# Editing a minibinder against plant clathrin heavy chain

The target is clathrin heavy chain from green plants (Viridiplantae), possibly just one domain of it.

Target sequence: MYKDAMDLQRKDKLYKDAMETAAQSGESDLALELLQFFTDEKKPECFAACLFTCYELIKPDVALELAWMNGMMEYVMPFVIQFVREYSNKVDNLVQEKKDRANAETTAEEEAKAQAAQANMYASLLPPALPAAPGQGIPPDQMAAYQAAQQQQQMYGGY

Starting binder sequence: GRSYRRGFEYLLFMIRLLRRLGDGEISVEEFARQFLEFERRVESDDDLYFNSIEEFLHEFMFKTISRRVAR

Here is the predicted structure of the unmutated complex.
């Protein structure tokens, strides 16, 4: 449907409508077909307009190569500038996400260190005994289960 | 003189590198490493030629990106 409409508009020389039809389709293949048509027909203003109308559908390396091969570098320059600015903003976002994750890891590490120190203070209220032979030691996951059982000690009274 | 393809190939490499970062194909650290290596090669390549349009695009991309990579 979009291709038939775009082809009709292109054949009728309704190039703005054809560009908008390709953009509405969301199909990169249609946008590229129209872009290639404008380079083949030596229509550099239409080439530039197609780049911006179908901006999200056209890969910048493909557009740059087409322009270079067909002598339309002056018409691709604003498109490349916009791409560089947009993707540089993506770099800023990625750097900020890395900083946010590093801060979260630092906070989690500080919380784990504080919990380990608290566990050490709790363990120092018991006889100073390190992990003993099997059957005497309490793995950390069993410690959590042991504490949960204390919360339910109404039935059993605890040990 | 004569326009050589070499300057354009360096421009194309830079554009593809930025696209790969934006598409998530490489990390920010890998992008920074490749970007700095690329610009070192551009500075050291005596046979490299950019026409005026290519030179403007290279200078624009370098200035825009290098501030962010250097942090």

All structures and binding outcomes described here come from computational prediction, and none has been measured.

## F60Y

The first edit adds a hydroxyl to F60, in helix 3 of the binder. The starting design has no reliably predicted placement on the target, so F60 has no known partners.

With F60Y, the binder is predicted to bind about as well as before. Its placement remains uncertain, and the starting sequence stays as the working design.

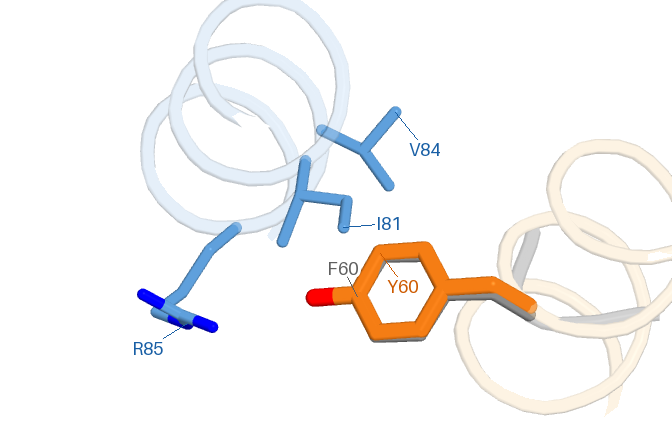
F60Y near target I81, V84 and R85, with the old binder laid onto the new pose, the old side chain in gray, the new one in orange and target residues in blue. These views use one predicted model apiece and draw its polar contacts as dashes; only those that persist from model to model count as bonds in the text.

## I15R

This edit replaces hydrophobic I15 in binder helix 1, whose contacts are likewise undefined, with a long, positively charged arginine.

By prediction, the variant should bind less avidly than the working design. It too lacks a dependable pose, so there are no contacts to explain the drop. I15 stays.

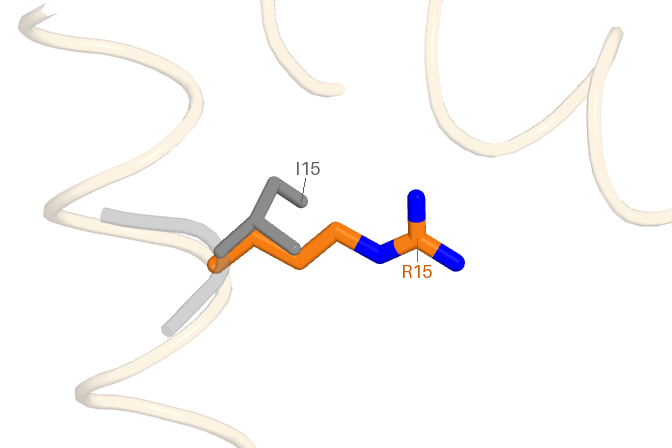
I15R, with the old binder laid onto the new pose and no target residue close enough to draw.

## R19S and F56W

R19 in binder helix 1 shrinks to serine, while F56 in helix 3 grows to tryptophan. Neither old residue has contacts that can be trusted.

For this variant, the predicted strength of binding grows greatly. The binder now takes a defined position: S19 grazes target P60, F83 and Y87, and W56 rests against target M77 and I81. Removing a bulky charge may let helix 1 approach a largely hydrophobic surface, and the larger ring may cover that surface better, but the two effects cannot be separated. Both edits enter the working design.

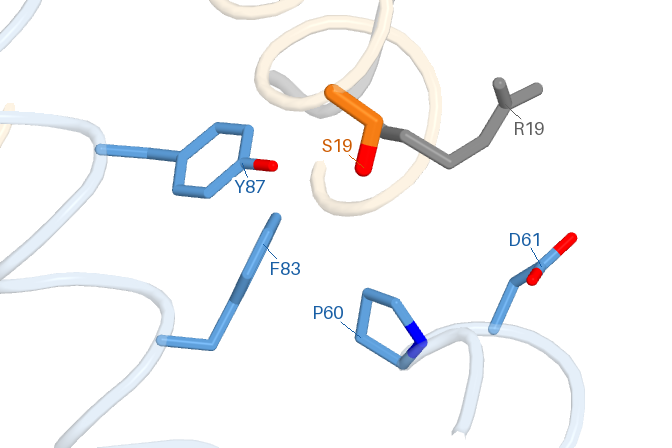
R19S with target P60, D61, F83 and Y87.

## R16D

In the newly placed helix 1, binder R16 lies against target D61 and forms a salt bridge with it. Aspartate reverses its charge.

With R16D, the binder is expected to bind far less avidly. The model can no longer place it with confidence, probably because a favorable charge pair has been exchanged for neighboring acids that repel. The edit is dropped.

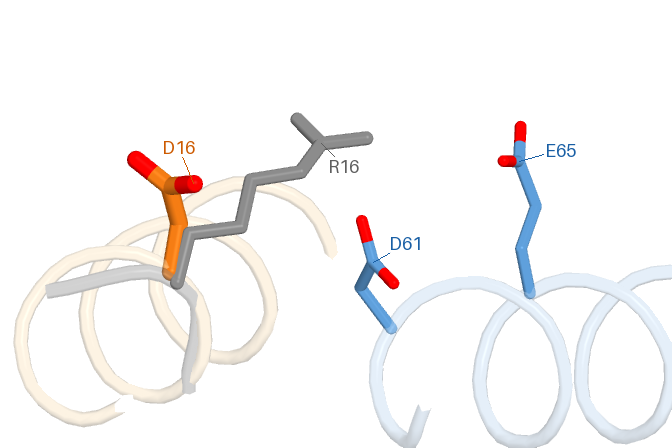
R16D beside target D61 and E65, with the variant laid onto the earlier design's pose.

## M61L

Binder M61, in helix 3, touches target V84. Leucine is also hydrophobic, but branched and less flexible.

The modelled binder with M61L should bind much more weakly than the working design. L61 still reaches V84, and binder R71 even gains a salt bridge with target D92, so the contacts do not account for the loss. Methionine is kept.

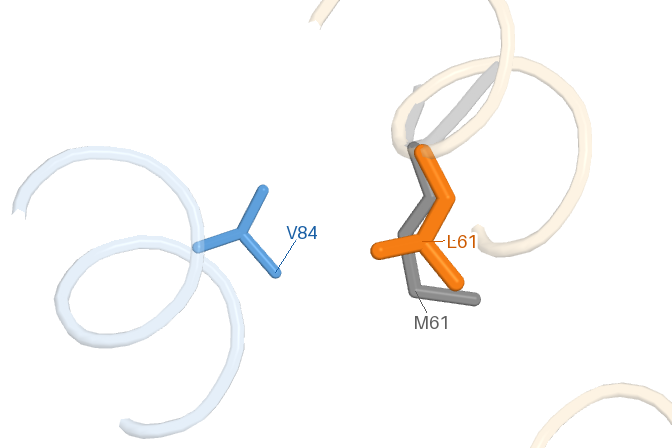
M61L with target V84.

## G1N

G1, at the binder's N-terminal end, makes no lasting contact with the target. The edit gives it a small polar side chain.

For the G1N variant, predicted binding weakens. N1 stays clear of the target as well, but binder R5 loses its salt bridge to target E65, and binder V28 loses touch with target L94. The effect seems indirect, perhaps a small change in how the binder sits. G1 remains.

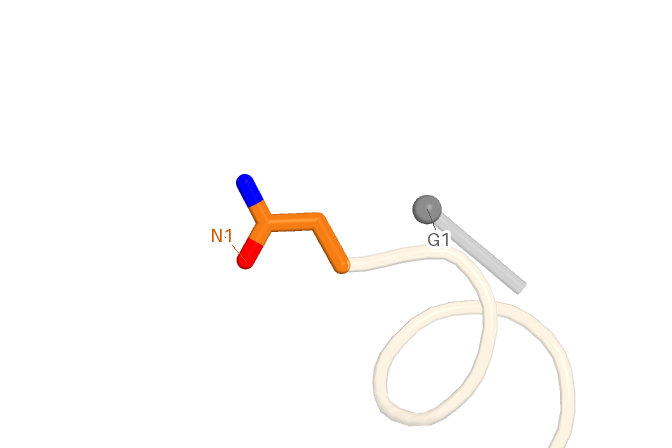
G1N, with the old binder laid onto the new pose and no target residue within drawing range.

## L18F

Binder L18, in helix 1, nestles against target F83, V84 and Y87. Phenylalanine offers this patch a larger, rigid ring.

With L18F, the binder is predicted to hold the target far less tightly, and its pose becomes unreliable. An aromatic neighborhood does not guarantee room for another ring, and leucine may already fill the space. The working design is unchanged.

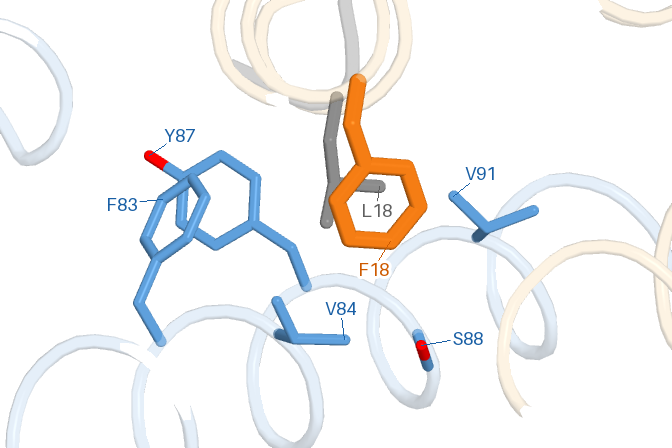
L18F among target F83, V84, Y87, S88 and V91.

## R5L and R71Y

Binder R5, in helix 1, forms a salt bridge with target E65 and leans on target W68. R71, at the binder's C-terminus, has no stable partner. They become leucine and tyrosine, respectively.

The computed result is that this variant should bind less avidly than the working design. L5 keeps no regular contact, while Y71 settles against target V95 and K99. The lost charge pair may outweigh the new packing, though neither edit is tested alone. Neither is carried forward.

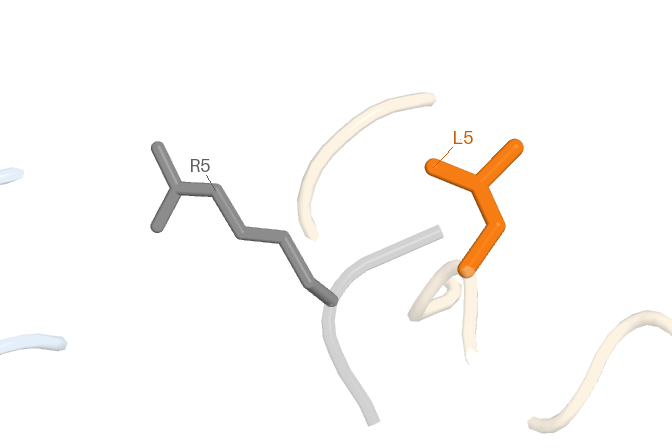
R5L, with the old binder laid onto the new pose and no target residue near enough to show.

## L12F

Binder L12, in helix 1, sits against target D61. The edit swaps it for phenylalanine.

For the L12F variant, the predicted strength of binding shrinks sharply. No trustworthy pose remains. The ring may crowd the target near D61, the same acid that binder R16 pairs with. L12 is retained.

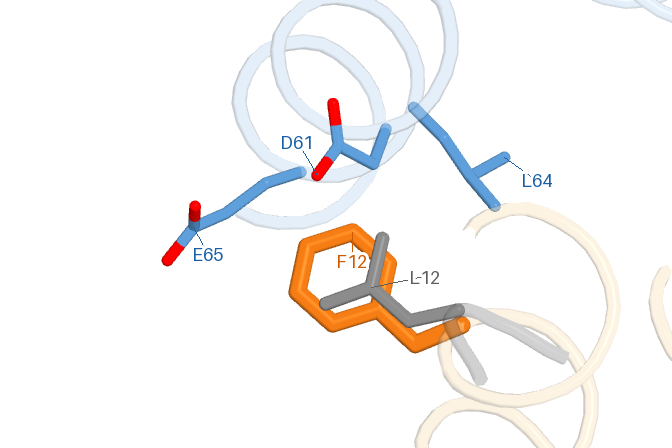
L12F with target D61, L64 and E65.

## F8K

Binder F8, a helical turn earlier, fits against target L64, E65 and W68. Lysine replaces its ring with a flexible, positive chain.

With F8K, the binder is expected to bind much less avidly, and its position on the target becomes uncertain. Although lysine could in principle pair with E65, the site seems to depend more on a broad nonpolar surface against L64 and W68. F8 stays.

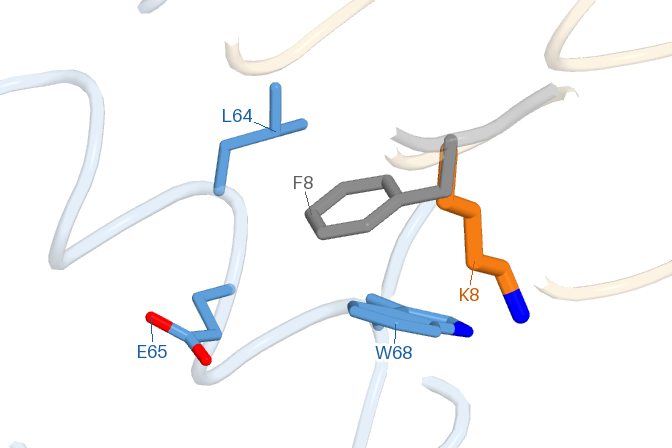
F8K with target L64, E65 and W68.

## S19V and I53Q

Binder S19 only brushes target P60, F83 and Y87, while binder I53, in helix 3, presses against target M73, E74 and M77. The variant makes position 19 hydrophobic and position 53 polar.

It should bind more weakly than the working design, according to the prediction. V19 makes firmer contact with P60 and F83, but Q53 merely skims the residues that isoleucine covered. Poorer packing on the methionines is a plausible cause, although valine could also be at fault. Both edits are set aside.

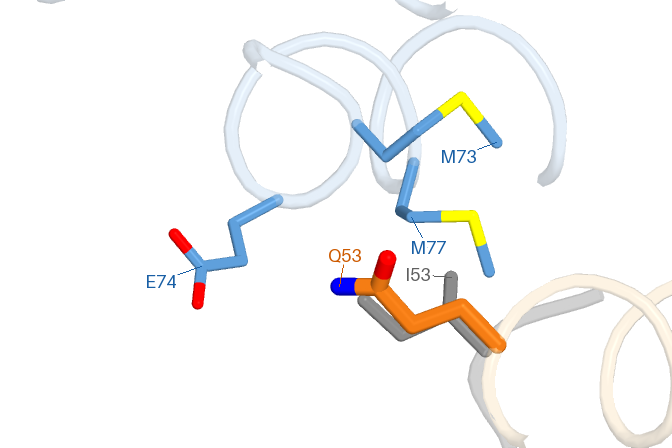
I53Q with target M73, E74 and M77.

## I15K

In the working design, binder I15 is seated against target P60, D61 and F83. This edit puts lysine there.

For the I15K variant, predicted binding falls steeply, and the pose is no longer dependable. Arginine also fared worse here in the starting design. Together, these results suggest that covering P60 and F83 with a nonpolar side chain is worth more than offering D61 another positive charge. Isoleucine is kept.

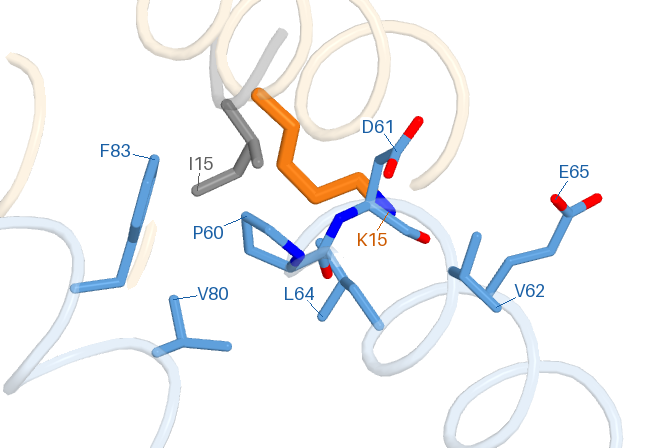
I15K near target P60, D61, V62, L64, E65, V80 and F83, with the variant laid onto the earlier design's pose.

## R16H

Binder R16, the salt-bridge partner of target D61, now becomes histidine, which is shorter and mostly uncharged at neutral pH.

With R16H, the binder is predicted to bind far less avidly. As with aspartate, the model cannot settle on a placement. Repulsion alone cannot explain both results, so arginine's positive charge and reach probably matter in their own right. R16 remains.

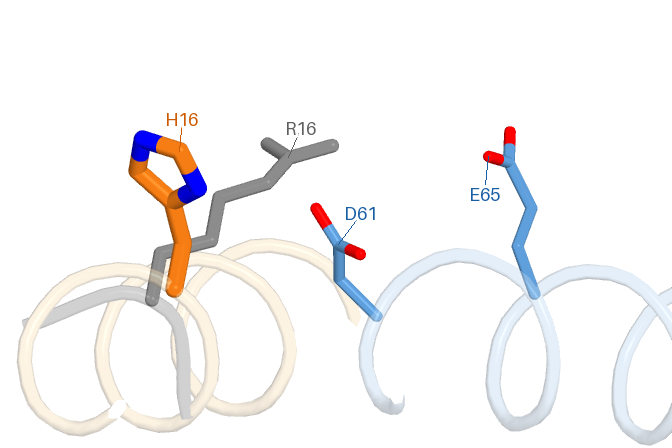
R16H with target D61 and E65.

## L21V

Binder L21, in helix 1, contacts target V91 and L94. Valine is one carbon smaller.

The binder with L21V should, in the model, bind far more avidly than the working design. V21 keeps V91 but no longer reaches L94. Elsewhere, binder L12 gains contact with target L64 and E65, and binder D23 comes to rest on target Y87. The smaller side chain may let helix 1 seat better along its length, so an edit that loses a local contact can still help. L21V joins the working design.

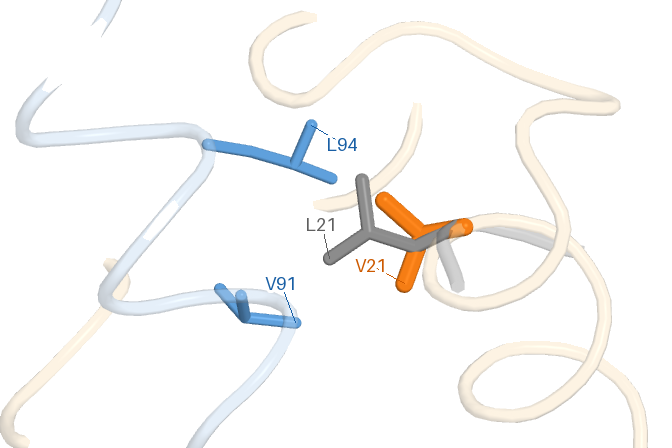
L21V with target V91 and L94.

## Y4E

Binder Y4, early in helix 1, has only glancing contact with target W68. The edit trades its ring for a negative charge.

For the Y4E variant, the predicted strength of binding grows. E4 touches W68 just as lightly, and binder L12 loses its contact with target E65, so the interface offers no clear explanation. Glutamate near a helix's N-terminus often stabilizes it, which might contribute. Y4E is carried forward.

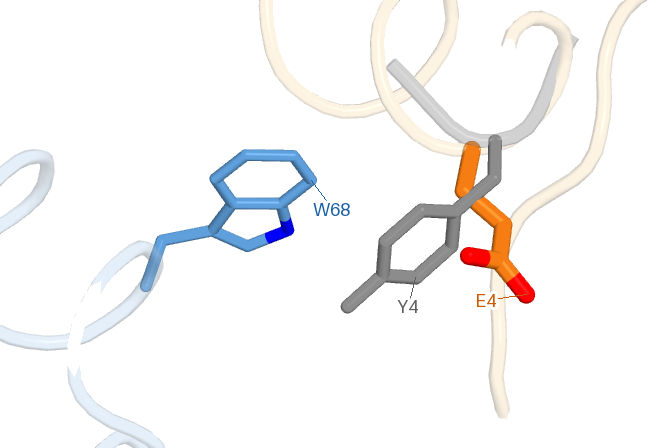
Y4E with target W68.

## V28L

Binder V28, in helix 2, rests on target L94. Leucine extends its hydrophobic reach.

With V28L, the binder is expected to bind less avidly. L28 touches target V95 and K98 as well as L94, and binder F8 picks up target M73. However, binder E29, I53 and M61 lose their packing against target K98, E74 and V84, respectively. The extra bulk may pry other parts of the interface loose. V28 stays.

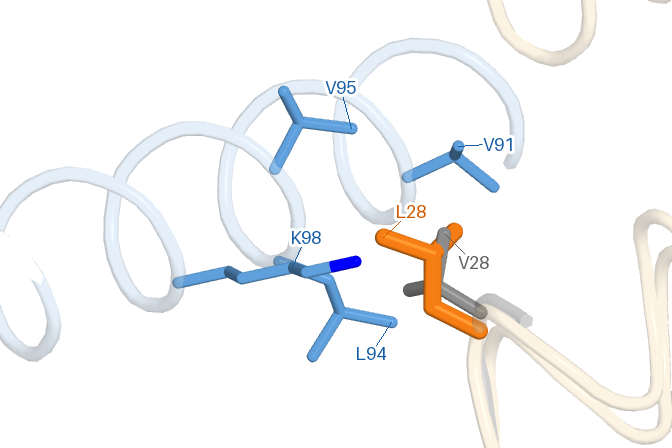
V28L with target V91, L94, V95 and K98.

## L11F

Binder L11, in helix 1, has no persistent contact with the target. It is enlarged to phenylalanine.

This variant is predicted to bind much more weakly than the working design. F11 only just reaches target L64, which does little to explain so large a loss. The ring might instead disturb packing among the binder's own helices. The edit is discarded.

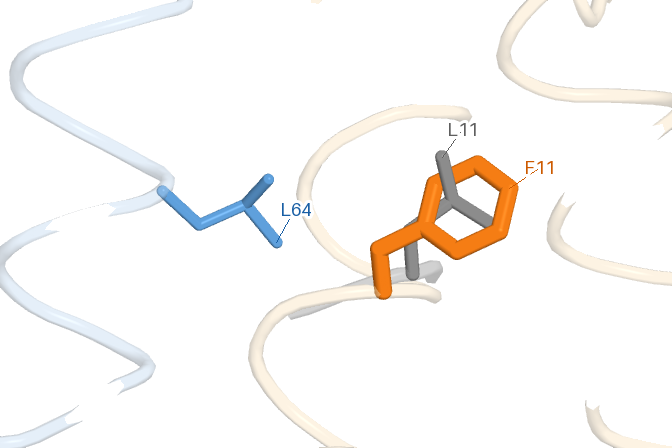
L11F with target L64.

## L18F with V21 and E4 in place

The working design now includes L21V and Y4E, and binder L18 still lies against target F83, V84 and Y87. Phenylalanine is tried again in this setting.

For this L18F variant, predicted binding again shrinks greatly. F18 keeps leucine's partners and adds target S88 and V91, but the binder shifts. Binder L11 meets target L64 and M77, and binder L12 regains target E65. Meanwhile, binder R5 loses its salt bridge to E65, and binder D23 loses its hydrogen bond and packing with Y87. Both L18F results fit a ring too large for the preferred pose, so leucine is kept.

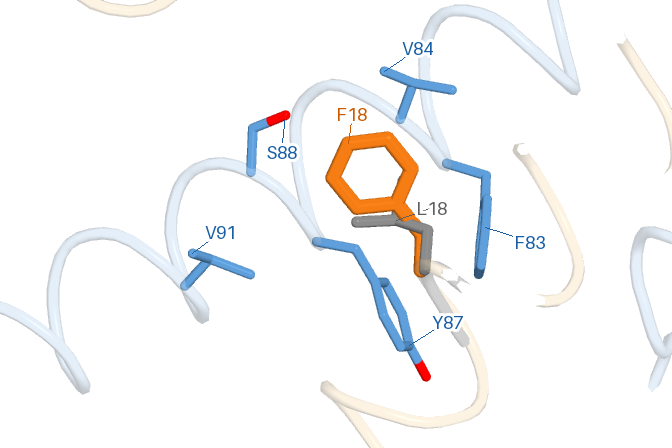
L18F in the later design, with target F83, V84, Y87, S88 and V91.

## A70P

Binder A70, in the C-terminal loop, has no consistent partner on the target. Proline restricts the backbone there.

With A70P, the binder is predicted to bind more avidly. P70 makes no lasting contact either, but nearby binder R68 gains packing against target V91 while giving up hydrogen bonds to target N89 and the backbone of S88. A stiffer tail may reposition R68, though the contacts leave the cause uncertain. The edit is kept.

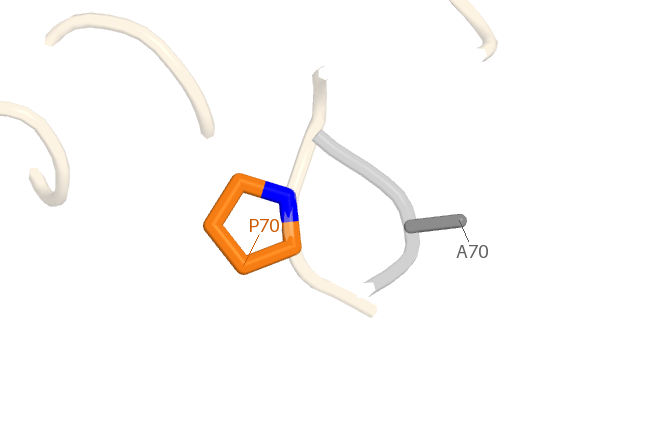
A70P, with the old binder laid onto the new pose and no target residue close enough to appear.

## The resulting design

The best design overall carries Y4E, R19S, L21V, F56W and A70P. It is predicted to bind far more strongly than the starting design, and its interface is modelled with confidence.

Final binder sequence: GRSERRGFEYLLFMIRLLSRVGDGEISVEEFARQFLEFERRVESDDDLYFNSIEEWLHEFMFKTISRRVPR

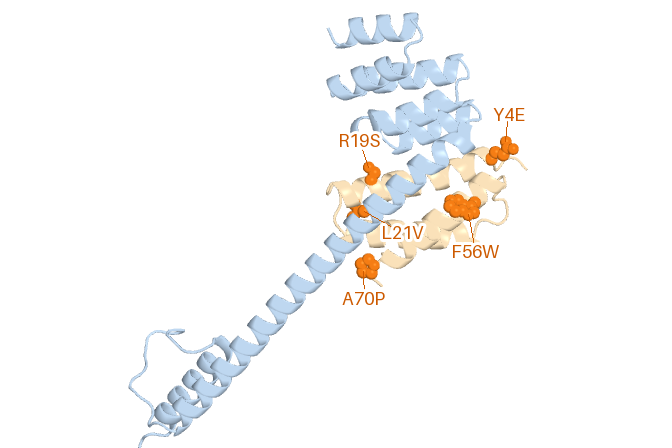
The whole final complex, with the target in pale blue, the binder in pale orange and side chains that differ from the start as orange spheres.

## What this target wants from a binder

The predictions favor closely fitted hydrophobic side chains along the target's helices. In binder helix 1, that means aromatic F8 against target L64 and W68, L12 beside target D61, I15 on target P60 and F83, and L18 on target F83, V84 and Y87. In binder helix 3, nonpolar I53, W56 and L57 cover target M77, with W56 also reaching I81, while binder F60, M61 and T64 gather around target V84. Methionine is preferred to leucine at binder position 61.

Among polar contacts, the best supported is binder R16 with target D61, where a long, positive side chain is favored. The final model also has salt bridges from binder E29 to target K98 and from binder R68 to target D92, and hydrogen bonds from binder D23 to target Y87 and from binder E54 to target W68. Those binder residues were never edited, so their individual worth is unknown.

The predictions also favor compact valines at binder positions 21 and 28, serine at 19 together with tryptophan at 56, and, for less clear reasons, glutamate at 4 and proline at 70. They argue against lysine at 8, positive charge at 15, loss of arginine at 16, and phenylalanine in place of leucine at 11, 12 or 18. On this target, a side chain that touches more residues can still weaken predicted binding, so judge each edit by the fit of the whole interface.